An arginine on one of the target's helices lay at the heart of this site, ringed in the starting model by aromatic and acidic side chains of the binder. The target was a nucleotidyltransferase family protein from Actinomycetes, and the binder was a 119-residue nanobody. All structures and binding outcomes here came from computer prediction, and none was measured.

Target sequence: MENVLADLIRSSPWLMNVFGAVRDEGLADAWIGAGVLRDLVWGERYGSGFRPENVRDVDVAFFDPADLSRDNDLRATGRLAGRLSGVLWEAKNQAAVHTWYPGRFGGGPVEALTSIRDAVATWPETATAVAARLTGDDTIEVCAPLGLEDLLDGVWRRNARRVSVEQSLARLARHDPGTRWPGVKVVPPGQPGPAA

Starting nanobody: EVQLVESGGGLVQPGGSLRLSCAASGFTFSDYWMSWVRQAPGKGLEWVSYISKDGSITNYADSVKGRFTISRDNSKNTLYLQMNSLRAEDTASYYCARETDTFPFFYVWGQGTLVTVSS

Folding the sequences together gives this model.
């Protein structure tokens, strides 16, 4: 399964440029994840092709417990934009999420994340909970703590770890995956998430 | 400092109209997709609309489609929501937000502006 995702990533010259920029920037333990990987796979396998112009952002997850400030995120995003323009960079230090995640709408405090893998495991859908990176030896590494099955099989399924049914319904309305990718199946958010 | 500040909320009768504004500062507004979201009293967060960075792509929740129009003016760093044919169920605090995909809600969003639709 990881080789299928890696081959799809390599099939996009645009996305390979994005991966190269992150590899070369030197952010602490940085991975590209979530929506851009899902849009790639679902565009190619279940839709009418991957279209970089429709990518809403490129999420870069890094892990820097030494600097939890929002300025760290802003500097990381700015450095990536300076390295490769025309990409909608959103760099976020996963070590800092607990300092702002207890949102006005999200309930009580959350624990500090301990790693990129721990962070990816909290992302809103099982198919979204995937990250990848290009290593210095040109290998694509994959981080998929909830597996790759839903991503590759075209299944939109809530990850209940940090996402309520109501939040998942809001994301479903916003993303409208069945329309954007007609081959994608939606699991109603009220159903139990995947086994841990 | 990254800021989003909403304005234009208030009390309006059913069938009325309001235009909300969101002033952005501290980031390159024209580089980002933006959303409006709302929260009715005692309810969870509901996504309302999004707009692409150049305004060429828009979308709306079914509950507001045909009544609300999202727009942006990148020269003024401002996002707008024109709300027509307002209904009691549109009563909520309205927030503008910068798009993200790794959280169930938004990383960058404002303090909100209250819209009350009541006779």

That arginine was R174, and the target's R38, R56, K92 and R171 added further positive charge to the site. Numbering runs sequentially along each chain rather than following an antibody scheme. Every mutation was in the nanobody, and each mutant was compared with its parent, the best design up to that point.

## F103G/V108I

In the nanobody's CDR3 loop, F103 rested against the target's K92, V97 and W100, while V108 had no stable contact. The mutant came out behind in the prediction and was set aside.

The nanobody shifted, with G103 only grazing the target's P124 and R171, and I108 its E90. Losing the ring may have loosened the loop in this setting, though the two mutations could not be judged separately.

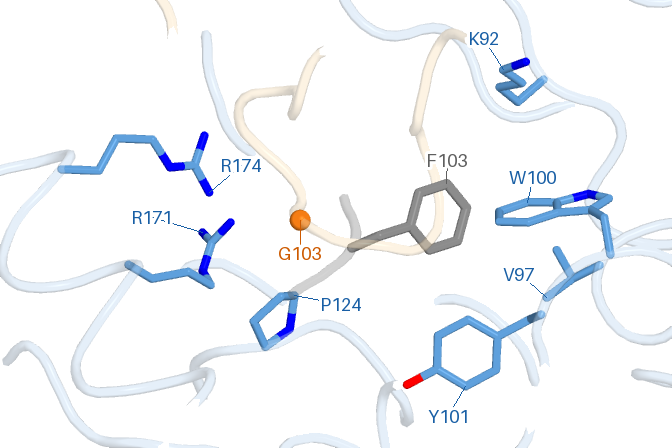
F103G near the target's K92, V97 and W100, with the old side chain in gray, the new one in orange and target residues in blue. Here and below, any dashes link polar atoms that lie close in one sampled model; some don't hold up in repeat predictions, and the text doesn't count them.

## D101G/T102S/F106I/Y107T

All four positions lay in CDR3. D101 formed salt bridges with the target's R38 and R171, T102 touched its W123, F106 leaned on its R174, and Y107 hydrogen-bonded to its R70 and D73. The predicted effect was strongly negative.

No reliable binding arrangement emerged. Removing a charged anchor and two aromatic rings at once probably left too little to hold the loop.

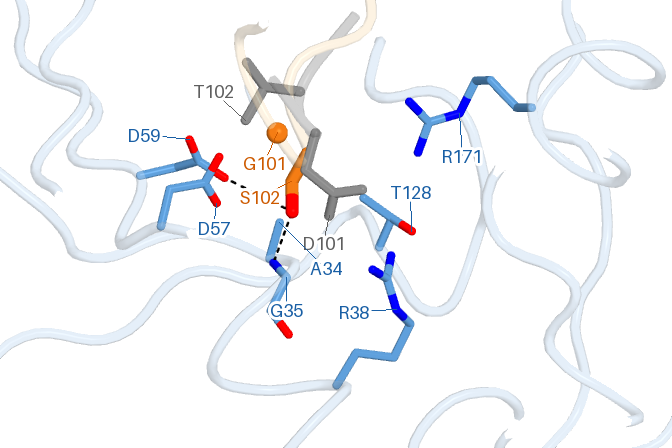
D101G and T102S with the target's R38, D59 and R171.

## W33Y/D101L/T102D/F103G

W33, in CDR1, lay against the target's R56. In CDR3, D101 paired with target arginines, T102 met W123, and F103 covered the patch around W100. This mutant was predicted to bind much more weakly.

It could not be placed with confidence. Leucine cannot make salt bridges, and an acid one position along may have been no substitute.

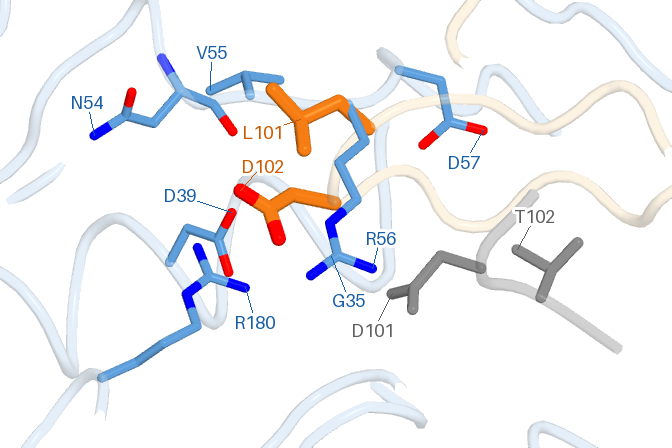
D101L and T102D near the target's G35, D39 and R56, with the mutant laid onto the parent's pose.

## F103R/Y107R

Both CDR3 rings packed against the target's K92 and W100. Replacing them with arginines was expected to reduce affinity.

The model gave no trustworthy pose. Extra positive charge plausibly fitted poorly beside the target's K92 and R70.

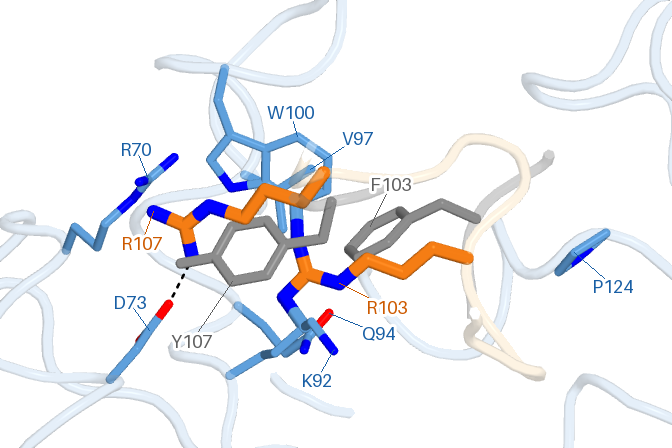
F103R and Y107R with the target's R70, D73, K92 and W100.

## W33Q/D101N

W33 offered its broad ring to the target's R56, and D101 offered its charge to R38 and R171. With amides at both positions, the mutant fell far behind in the prediction.

Its placement was uncertain. Asparagine keeps aspartate's shape without the charge, which suggested that charge mattered, but the missing tryptophan could also have contributed.

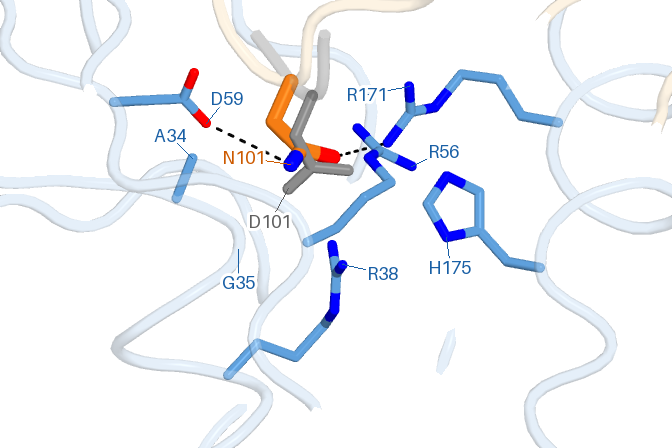
D101N among the target's G35, R38, R171 and H175.

## D31I/Y50Q/D101E/T102L

D31 in CDR1 touched the target's L88, and Y50 in CDR2 lay against R56 and R174, hydrogen-bonding to the former. Besides its salt bridges, D101 hydrogen-bonded to the target's G35 and H175, while T102 met W123. The combination was expected to hurt binding.

In a shifted pose, E101 kept both salt bridges and added one to the target's R56, but lost those two hydrogen bonds. L102 reached the target's D59 and K92, whereas Q50 made only glancing contact and I31 none that lasted. Keeping the charge apparently did not make up for the altered fit.

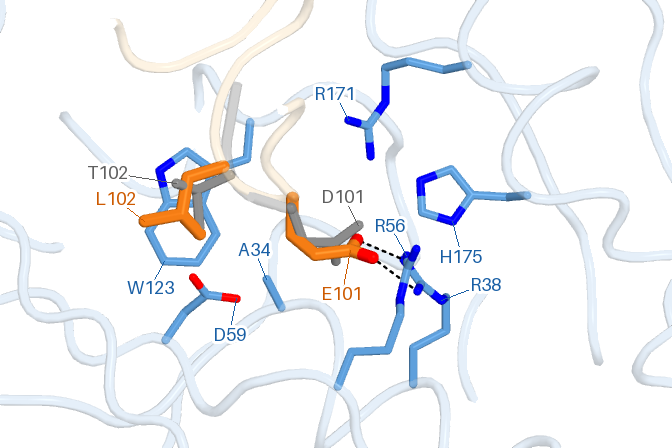
D101E and T102L with the target's R38, R56, W123 and R171.

## W33Y/T100S/F103N/F106H

W33, F103 and F106 packed against the target's R56, W100 and R174 respectively, and T100 in CDR3 hydrogen-bonded to its K92. A large drop in affinity was predicted.

No convincing pose was found. Each replacement was smaller or more polar, so the combined loss of packing was a possible cause.

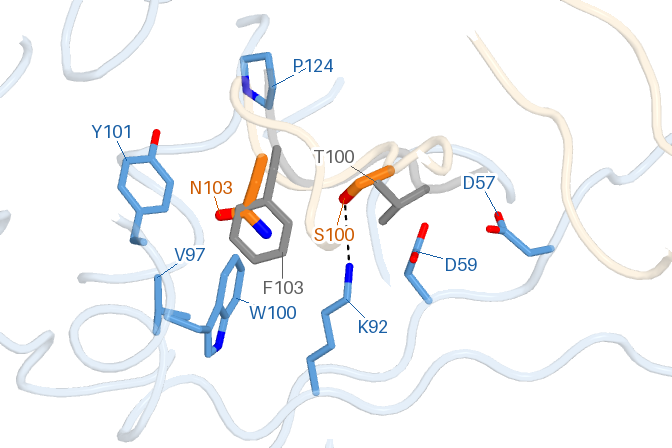
F103N and T100S near the target's D59, K92 and W100.

## K53L/E99D/F103G/V108I

K53 in CDR2 only brushed the target's L88, and E99 in CDR3 formed salt bridges with its R56 and R174. F103 sat on the W100 patch, and V108 had no steady partner. This mutant came out ahead in the prediction and became the parent.

L53 packed against the target's L88, a natural hydrophobic pairing, and D99 kept both salt bridges on a shorter side chain. G103 and I108 made only faint contacts. Since F103G/V108I alone had been predicted to hurt, K53L, E99D or both probably made the difference.

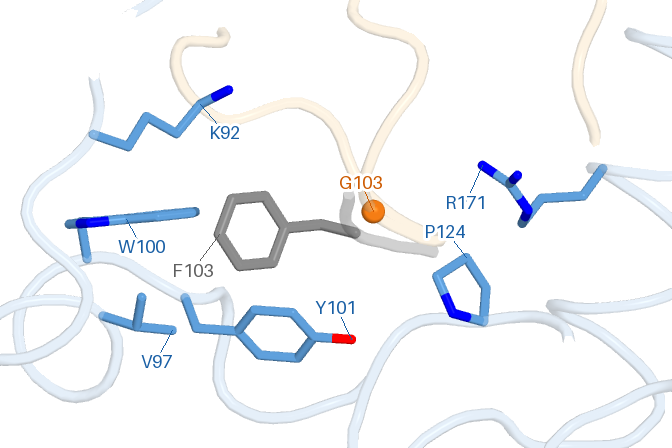
F103G with the target's K92, V97, W100 and P124.

## G26L/Y32W/L53I/D101Y

In CDR1, G26 had no steady contact and Y32 skimmed the target's T77, W89 and E90. L53 rested on the target's L88, and D101 still paired with R38 and R171. The mutations were expected to reduce affinity sharply.

The nanobody moved. W32 took up contact with the target's L88, L26 and I53 found no lasting partners, and Y101 turned to the target's D39 and R56. Losing the salt bridges at 101 was a likely contributor.

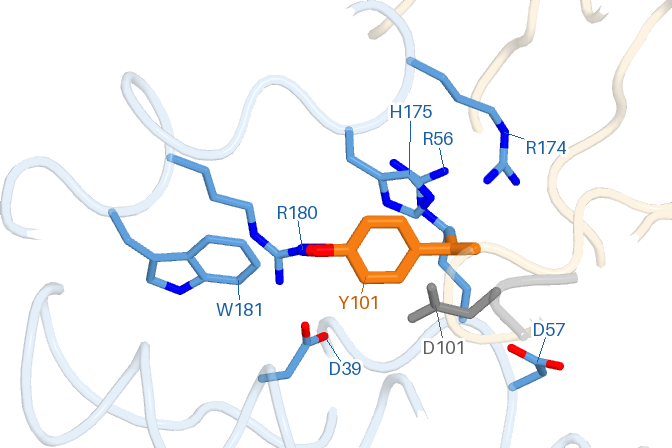
D101Y near the target's D39, R56 and D57.

## L53I/D99G

L53 packed on the target's L88, while D99 bridged its R56 and R174. The predicted effect was large and negative.

Neither new residue held a steady contact, and the pose changed. Glycine left nothing at 99 to balance the arginines, and isoleucine, which branches nearer the backbone, may have been unable to reach L88 as leucine did.

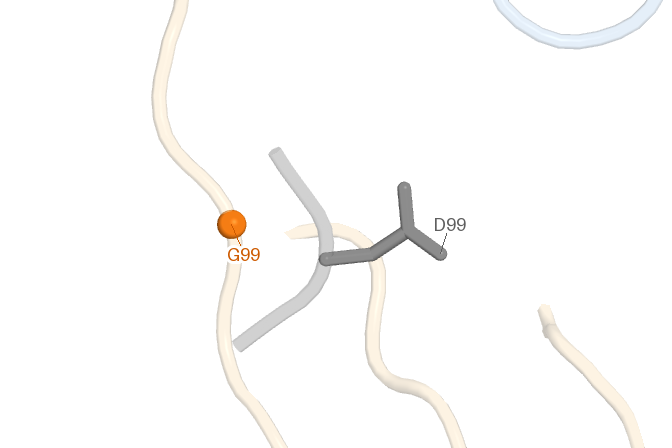
D99G with the parent laid onto the new pose and no target residue close enough to draw.

## D31S/P104G

D31 now barely reached the target's L88, and P104 in CDR3 leaned on the target's Y101. The pair was expected to enhance affinity, and both mutations were carried into the new parent.

S31 and G104 themselves hardly touched the target. Nearby, D101 regained a hydrogen bond to the backbone of the target's G35, and T102 gained one to its K92. Trading rigid proline for flexible glycine may have let the loop settle, although D31S could share the credit.

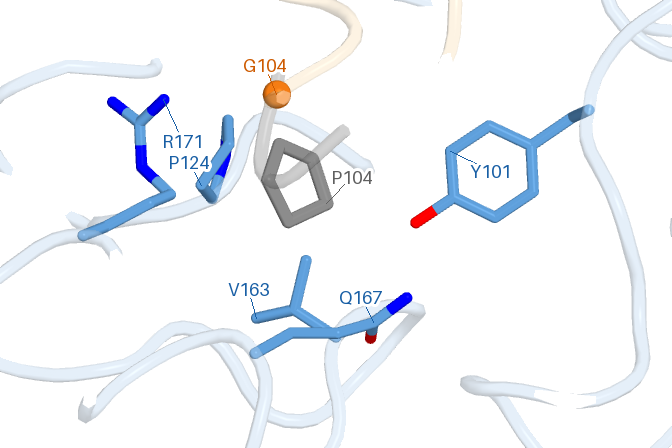
P104G near the target's Y101, Q167 and R171.

## T100S/Y107F

T100 hydrogen-bonded to the target's D59 and K92. Y107 hydrogen-bonded to its D73 and packed against E90, K92 and W100. The mutant, lacking just a methyl and a hydroxyl, was predicted to bind far more weakly.

The pose shifted, S100 switched to the target's D57 and E90, and F107 retained only the packing on K92. Phenylalanine cannot supply the hydroxyl bond to D73, and threonine's methyl may have helped orient the loop.

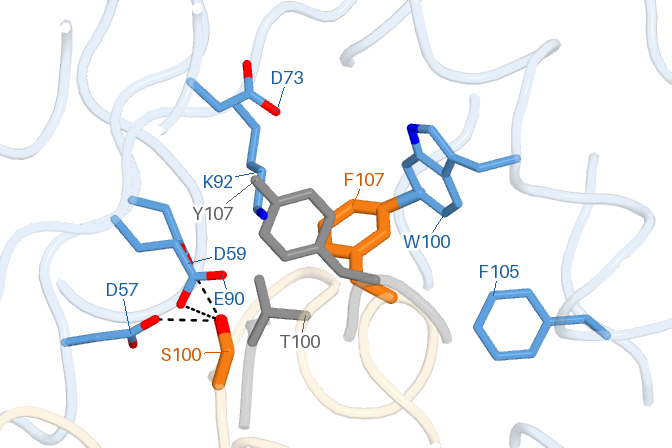
Y107F and T100S with the target's D57, D73, E90 and K92.

## G26S/Y32F/T102P/G104Q

G26, Y32 and G104 lightly touched the target's L74, W89 and R171 respectively. T102 packed on its D59 and W123 and hydrogen-bonded to K92. This set was expected to hurt substantially.

No dependable pose resulted. Proline at 102 and a side chain at 104 may both have restricted the shapes available to CDR3.

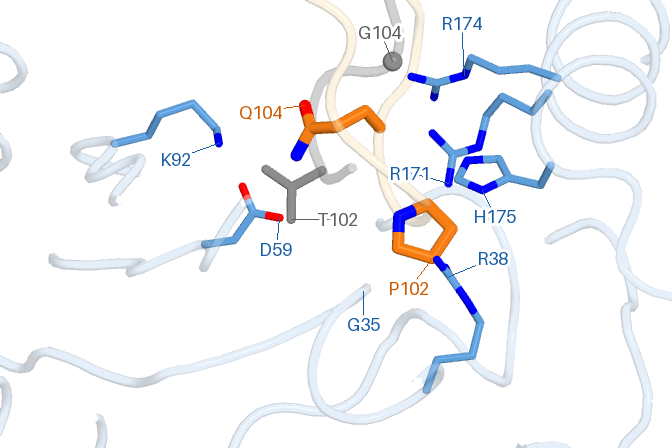
T102P and G104Q near the target's D59, K92 and R171, with the mutant laid onto the parent's pose.

## T102N/F106D/Y107L/I108P

T102 bonded to the target's K92, and F106 now nestled against the target's Y101, P102, F105 and Q167. Y107 held the target's D73, and I108 lay on its R70. The prediction put this mutant behind its parent.

In a new pose, N102 hydrogen-bonded to the target's R171, and D106 paired with K92 but sat near the like-charged E90. L107 and P108 contributed little contact. The new polar bonds seemingly could not replace the aromatic packing.

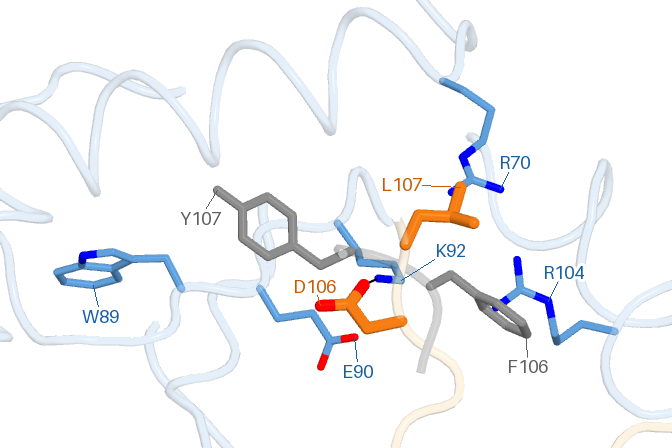
F106D and Y107L near the target's E90, K92 and R104, with the parent laid onto the new pose.

## S31A/Y50A

S31 grazed the target's L88, while Y50 packed against R56 and R174 and hydrogen-bonded to R56. The predicted effect was negative, so the parent stayed.

A31 still grazed L88, but A50 scarcely reached R174 and the nanobody shifted. The tyrosine was the likelier loss, since aromatic rings pack well against arginine's flat charged group.

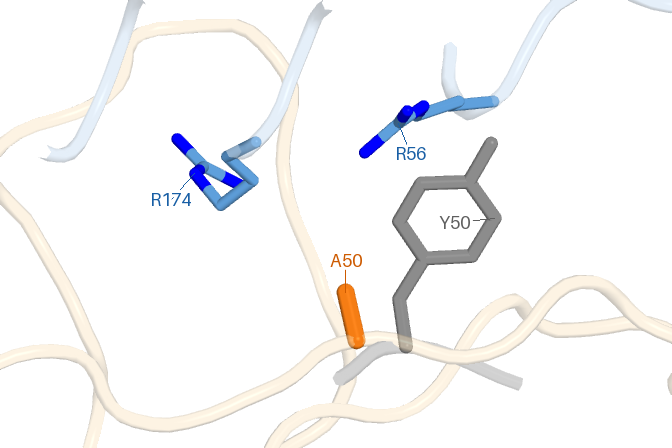
Y50A with the target's R56 and R174.

## What the predictions favored

The best design carried D31S/K53L/E99D/F103G/P104G/V108I. It was predicted to bind much more tightly than the starting nanobody, with moderate confidence in the modelled interface.

Final nanobody: EVQLVESGGGLVQPGGSLRLSCAASGFTFSSYWMSWVRQAPGKGLEWVSYISLDGSITNYADSVKGRFTISRDNSKNTLYLQMNSLRAEDTASYYCARDTDTGGFFYIWGQGTLVTVSS

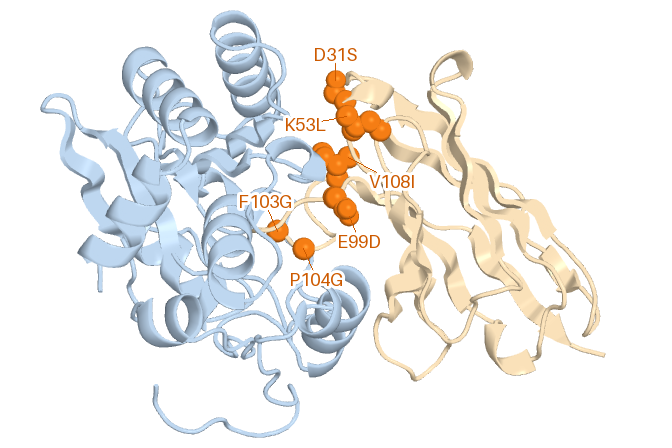
The final complex, with the target in pale blue, the nanobody in pale orange and side chains that differ from the start as orange spheres.

The predictions favored acids facing the target's arginines: the nanobody's D99 toward R56 and R174, and its D101 toward R38 and R171. The nanobody's W33, W47 and Y50 supplied aromatic surfaces for R56 and R174, and its L53 gave the target's L88 a hydrophobic partner. In CDR3, the favored pattern was threonines at 100 and 102 bonding to the target's K92, glycines at 103 and 104, a phenylalanine at 106, and a tyrosine at 107 reaching the target's D73.

Because mutations always came in groups, these preferences remained inferences. The predictions argued against removing either acid, adding arginines at 103 and 107, putting proline at 102, or giving up the tyrosines at 50 and 107.